Mutations in a minibinder against an HTH GntR-type domain

The site on this HTH GntR-type domain-containing protein posed a mixed chemical problem. Exposed hydrocarbon side chains lay beside charged residues, hydroxyl groups and loop backbone, so a binder had to cover greasy surface without leaving polar groups buried and unpaired. All structures and binding effects described here were inferred by computation, not measured.

Target sequence: MNIIISNSSQDPIYVQIRKQLSQLILNGGLKGGDQLPSIRSLAKELQISVITTKRAYEELEKEGYIETVAGKGTYVSRKNNELLKEQRLRLLESKVEELVNESKVLQLSLEDLQQMIACLYKGE

Starting sequence of the 92-residue minibinder: SRRERRLIEMLELIERLLEEYKREIEKNYDIFDIDNIDEEVELIANEIYTQVPFNGFADLLDEEEIEELMREIYEELKELLKELIEEKLESQ

Predicted structure:
Amino acid sequence: MNIIISNSSQDPIYVQIRKQLSQLILNGGLKGGDQLPSIRSLAKELQISVITTKRAYEELEKEGYIETVAGKGTYVSRKNNELLKEQRLRLLESKVEELVNESKVLQLSLEDLQQMIACLYKGE
Amino acid sequence: SRRERRLIEMLELIERLLEEYKREIEKNYDIFDIDNIDEEVELIANEIYTQVPFNGFADLLDEEEIEELMREIYEELKELLKELIEEKLESQ
């Protein structure tokens, strides 16, 4: 897991952790059911206090991104699949908007863009 | 004065950080035992240190003054955590 603590950030350390983990969950870098490190393991990895990693995990759990299962560990929540799916579709729509805008700069027609998409989709 | 306002801003940031960590310690002290207080308090003190832009206030405090401030913060956090752990042990 690639979490980077920045001393130049205006965010507290626990907020930096929360933001980076929630982004990985929302963009699919972490999937429902994936196991996260324990608060102690993460604190050791990041060289920060266990209380700071515990605070970050508590806020992620309160927001529905992760679940702690007694005796088993901490996992990315499966309960938010519909919310996460909706948010991933919104991210996809944003990428399509960027594609459309760039295609207009390049003066590509809708038909040209549709053909490019069809070719790429079929080329799986 | 401008110098006074900047010093107040730095002290307010430090106070806010310290109070946030104290609250978290009070909520979560049961994850520590008496044998590792020093290590955990050192980590917390270092986190406070890294979250204060001391380079932006170098004209207000020298390195010795910063070190003394951080030592005071360390001792305050250590005494708080020690008291909470000892109180828990007595109530069991």

The binder's first helix lay across target Ile51, Lys54, Arg55 and Glu58. Its second ran past target Ile48, Ser49 and Val50 toward Ile13 and Asn7. Each variant was made from the incumbent, the best design up to that point.

E24L with Q51N ranked far worse than the starting design. In the first helix, Leu24 still touched target Ile51 and Arg55 but could not form glutamate's salt bridge to that arginine. In the second, Asn51 lost glutamine's packing and backbone hydrogen bond with target Ile13. Either loss could have contributed.

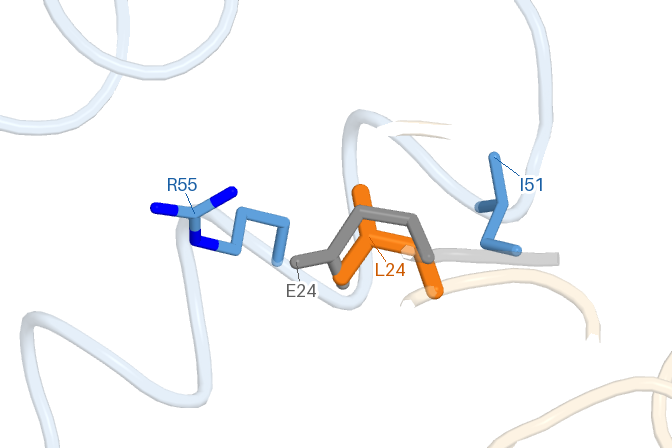
E24L beside target Ile51 and Arg55, with the old side chain in gray, the new one in orange and target residues in blue. Throughout, dashed lines are the polar contacts of just the one model drawn; some don't hold up in repeat predictions, and the text doesn't count them.

Q51N alone decreased predicted affinity. Asparagine keeps the amide but is a methylene shorter, and it apparently could not reach target Ile13. The milder decline suggested that E24L had added to the previous penalty.

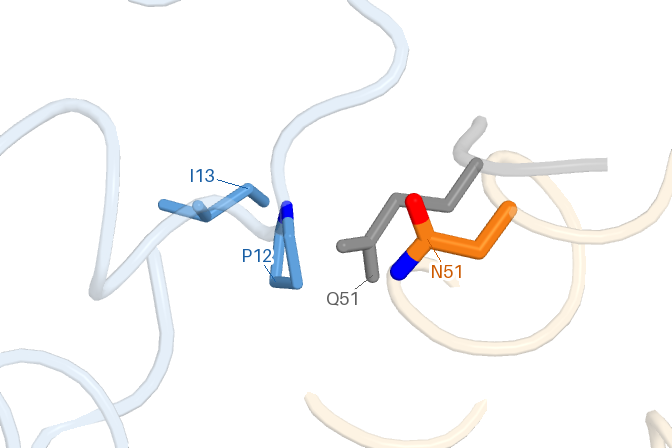
Q51N near target Pro12 and Ile13.

I25V, in the first helix, left the modelled interaction about the same and was not kept. Isoleucine had rested against target Ile51, whereas valine only grazed it, suggesting that this contact contributed little.

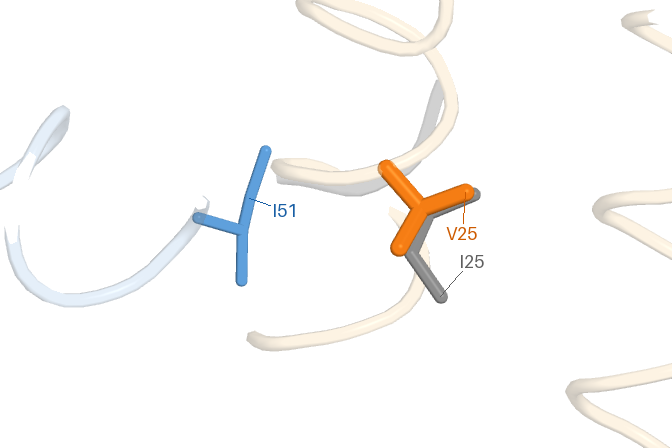
I25V beside target Ile51.

The variant combining I31E and E47I was expected to be a much weaker binder. It could not be placed reliably on the target. Binder Ile31 had covered target Val50, while binder Glu47 had hydrogen-bonded to target Ser49 and Thr52. Putting charge against hydrocarbon and hydrocarbon against hydrogen-bond donors were both plausible causes.

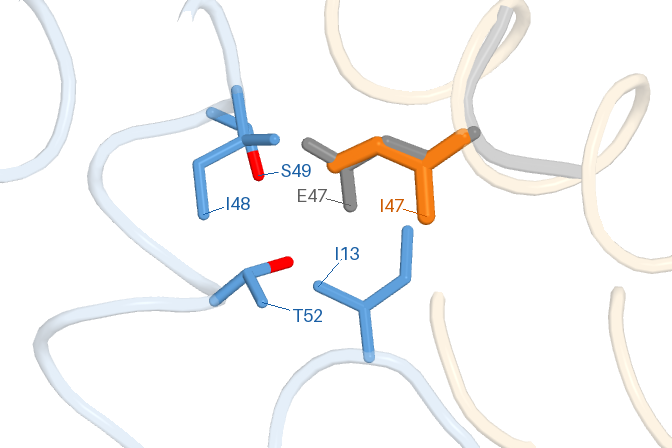
E47I, overlaid on the earlier design's pose, with target Ile13, Ile48, Ser49 and Thr52.

With E47Y and T50I, both in the second helix, predicted affinity fell sharply. No dependable binding arrangement emerged. Tyrosine replaced the carboxylate facing target Ser49 with a bulky ring, and isoleucine replaced the threonine touching target Asn7, but their effects could not be separated.

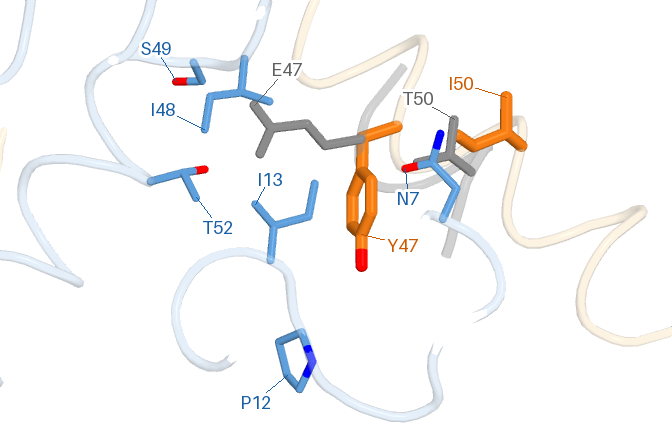
E47Y and T50I with target Asn7, Ile13, Ser49 and Thr52.

E24S made the modelled interaction weaker. Serine stayed in contact with target Ile51 but gave up both the packing and the salt bridge with Arg55. Together with the leucine variant, this pointed to a preference for a long, acidic side chain here.

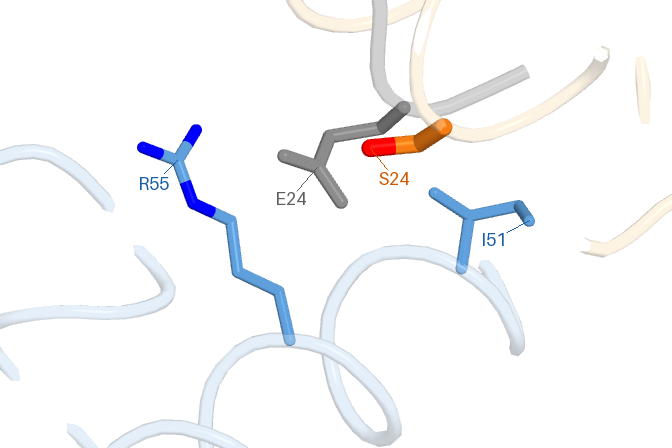
E24S beside target Ile51 and Arg55.

N28H with T50F increased predicted affinity, and this variant became the incumbent. In the first helix, Asn28 had touched only target Lys54; His28 also reached Ile51 and hydrogen-bonded to Glu58. In the second, Phe50 spread beyond threonine's contact with target Asn7 to Ile5, Ser6 and Ile13. Both rings probably helped by covering more surface, though neither mutation was tested alone. Both were carried forward.

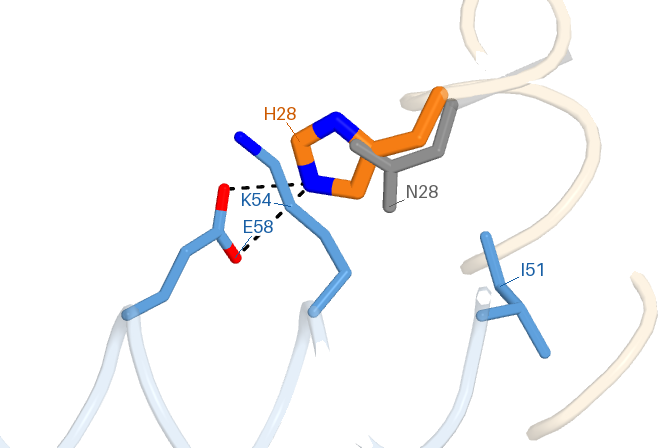
N28H with target Ile51, Lys54 and Glu58.

E40W with F50V ranked far below the new incumbent. The binder adopted a different pose, with Trp40 against target Ile51 and Lys54, and its Val50 against target Arg40. Gone were the hydrogen bonds from Glu40, in the second helix, to target Ser49 and the Val50 backbone, along with the phenylalanine's broad packing.

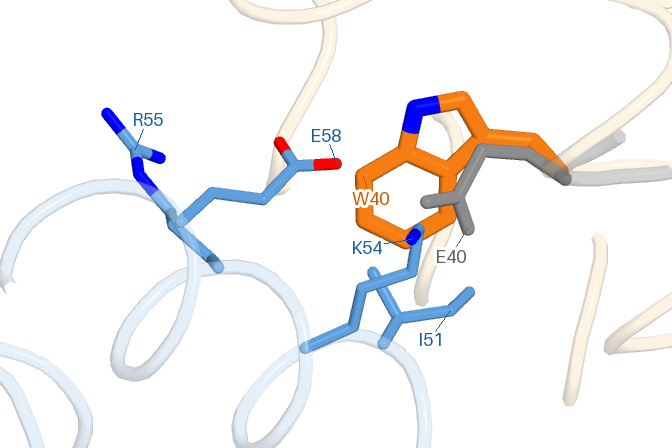
E40W, with the old binder overlaid on the new pose, near target Ile51, Lys54, Arg55 and Glu58.

E47G greatly weakened the modelled interaction. Glutamate had lain against target Ile13 and Ile48 while hydrogen-bonding to Thr52 and the Ser49 backbone; glycine merely brushed Ile13. This single mutation showed how much the model depended on that residue, although glycine may also have loosened the helix.

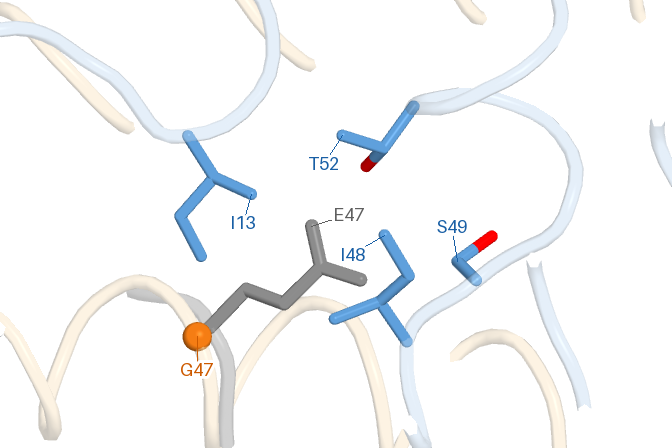
E47G with target Ile13, Ile48, Ser49 and Thr52.

Combining E40L and E47S produced a large decrease in predicted affinity. The binder's placement became uncertain once both carboxylates around target Ser49 were removed. Leucine's side chain cannot hydrogen-bond, and serine was probably too short to stand in for glutamate.

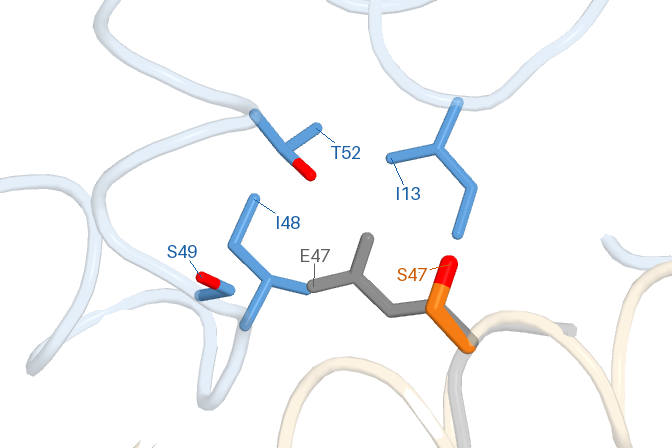
E47S, overlaid on the earlier design's pose, with target Ile13, Ile48, Ser49 and Thr52.

The I31L and I44H variant was expected to bind far more weakly. Leu31 kept the backbone hydrogen bond to target Arg40 but lost contact with Val50 and Ile51. His44, in the second helix, gained a hydrogen bond to target Ser49 but also left Ile51. Elsewhere, binder Glu39 gained a salt bridge to target Lys44, while binder Glu20 lost its bridge to target Arg55. The new contacts apparently did not make up for the lost ones.

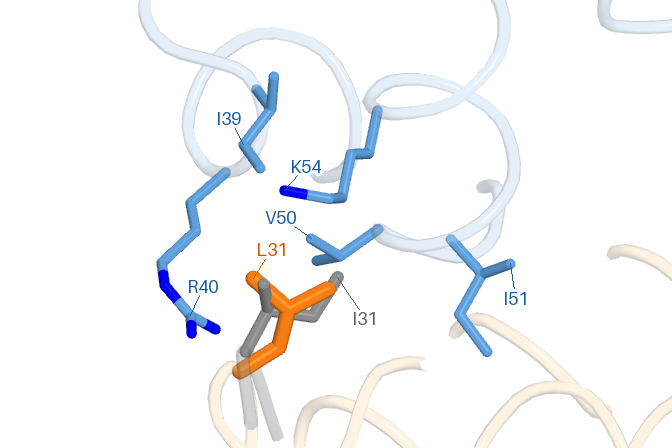
I31L among target Ile39, Arg40, Val50, Ile51 and Lys54.

P53A, in the loop after the second helix, ranked worse. Neither residue made lasting contact with the target, yet binder Gln51 lost its hold on target Ile13, and binder Phe50 left target Ser6. Proline's restricted backbone may have helped position these neighbours.

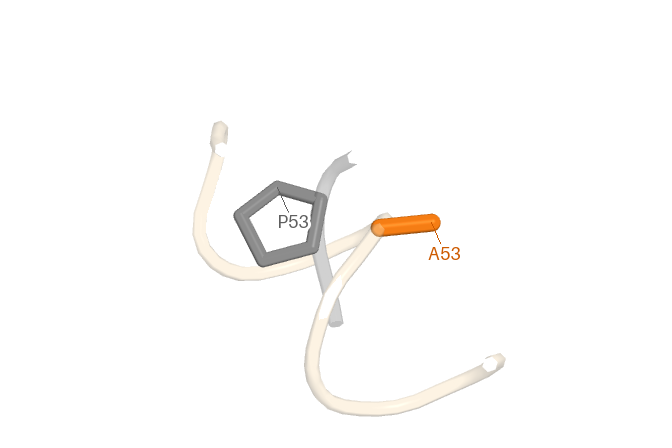
P53A in the binder, with no target residue close enough to be drawn.

With E40R, the modelled interaction became much weaker. No trustworthy pose was found. Arginine could not accept the hydrogen bonds that glutamate had made with target Ser49 and Val50, and it may have been repelled by target Arg40.

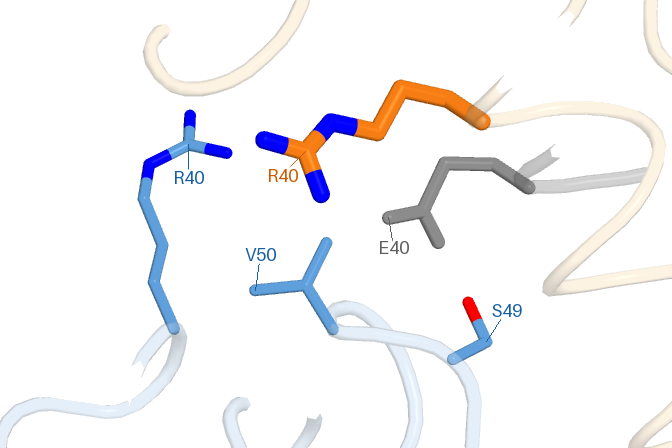
E40R, overlaid on the earlier design's pose, with target Arg40, Ser49 and Val50.

E20P lowered predicted affinity by a wide margin. The salt bridge to target Arg55 gave way to a glancing contact, and binder Tyr21 and His28 both lost their packing against target Ile51. Proline lacks the backbone hydrogen needed within a helix, so distortion of the first helix could explain these wider losses.

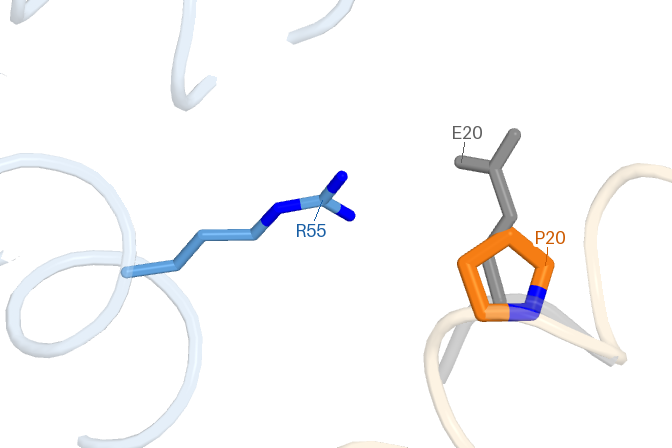
E20P beside target Arg55.

E47L ranked far worse. The model found no convincing placement for this variant. Leucine might have suited target Ile13 and Ile48, but it offered no hydrogen bonds to Ser49 or Thr52, implying that hydrophobic bulk was not enough here.

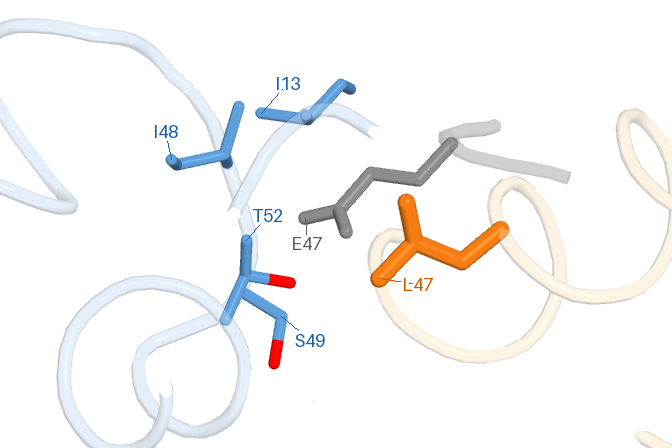
E47L, overlaid on the earlier design's pose, with target Ile13, Ile48, Ser49 and Thr52.

Y21M with E24W was expected to give a much weaker binder. Its pose was too uncertain for new contacts to explain the result. The mutations removed the ring lying against target Ile51 and the carboxylate that binder Glu24 had offered to target Arg55.

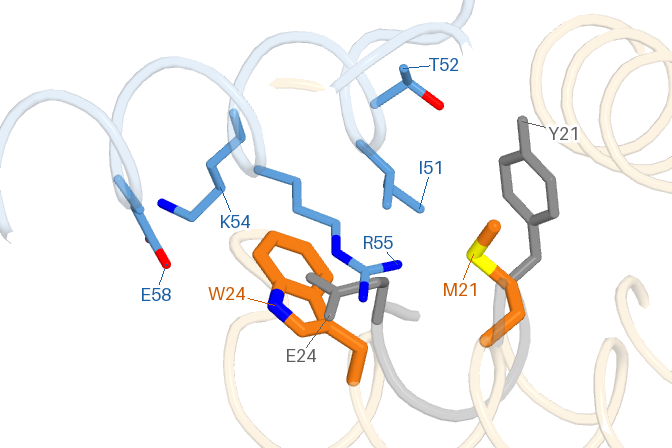
Y21M and E24W with target Ile51, Thr52, Lys54, Arg55 and Glu58.

E47D strengthened the modelled interaction and was kept. Aspartate preserved the packing against target Ile13 and Ile48 and the hydrogen bonds to Thr52 and the Ser49 backbone, while adding packing and a side-chain hydrogen bond with Ser49. Binder Tyr21 gained a hydrogen bond to target Thr52, and binder Glu40 exchanged its bond to the target Val50 backbone for a salt bridge with Arg40. Holding the same charge on a shorter side chain may have let the binder sit closer.

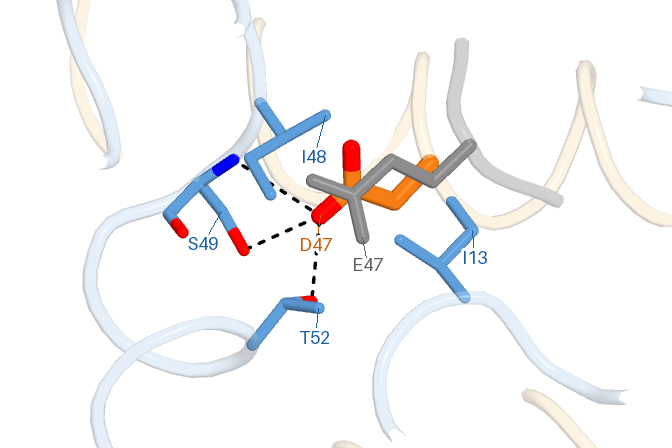
E47D with target Ile13, Ile48, Ser49 and Thr52.

The best design overall carried N28H, E47D and T50F. It ranked far better than the start, and its interface was predicted with confidence.

Final sequence: SRRERRLIEMLELIERLLEEYKREIEKHYDIFDIDNIDEEVELIANDIYFQVPFNGFADLLDEEEIEELMREIYEELKELLKELIEEKLESQ

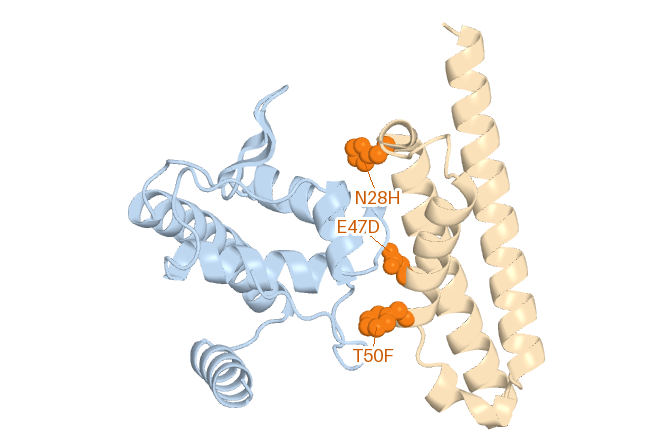
The whole final complex, with the target in pale blue, the binder in pale orange and the side chains changed by N28H, E47D and T50F as orange spheres.

The predictions most consistently favored a carboxylate at binder position 47, facing target Ser49 and Thr52, with aspartate ahead of glutamate. They also favored glutamate at binder position 40, near target Arg40, and at position 24, against target Arg55. Binder position 51 needed glutamine's reach to meet the backbone of target Ile13. Histidine at binder position 28 and phenylalanine at 50 were favored as a pair, while binder Tyr21, Ile31, Phe32 and Ile44 covered the hydrophobic patch around target Ile51. The predictions argued against removing or reversing those acidic charges, uncovering that patch, putting proline at position 20 in the first helix, or replacing the loop proline at 53 with alanine.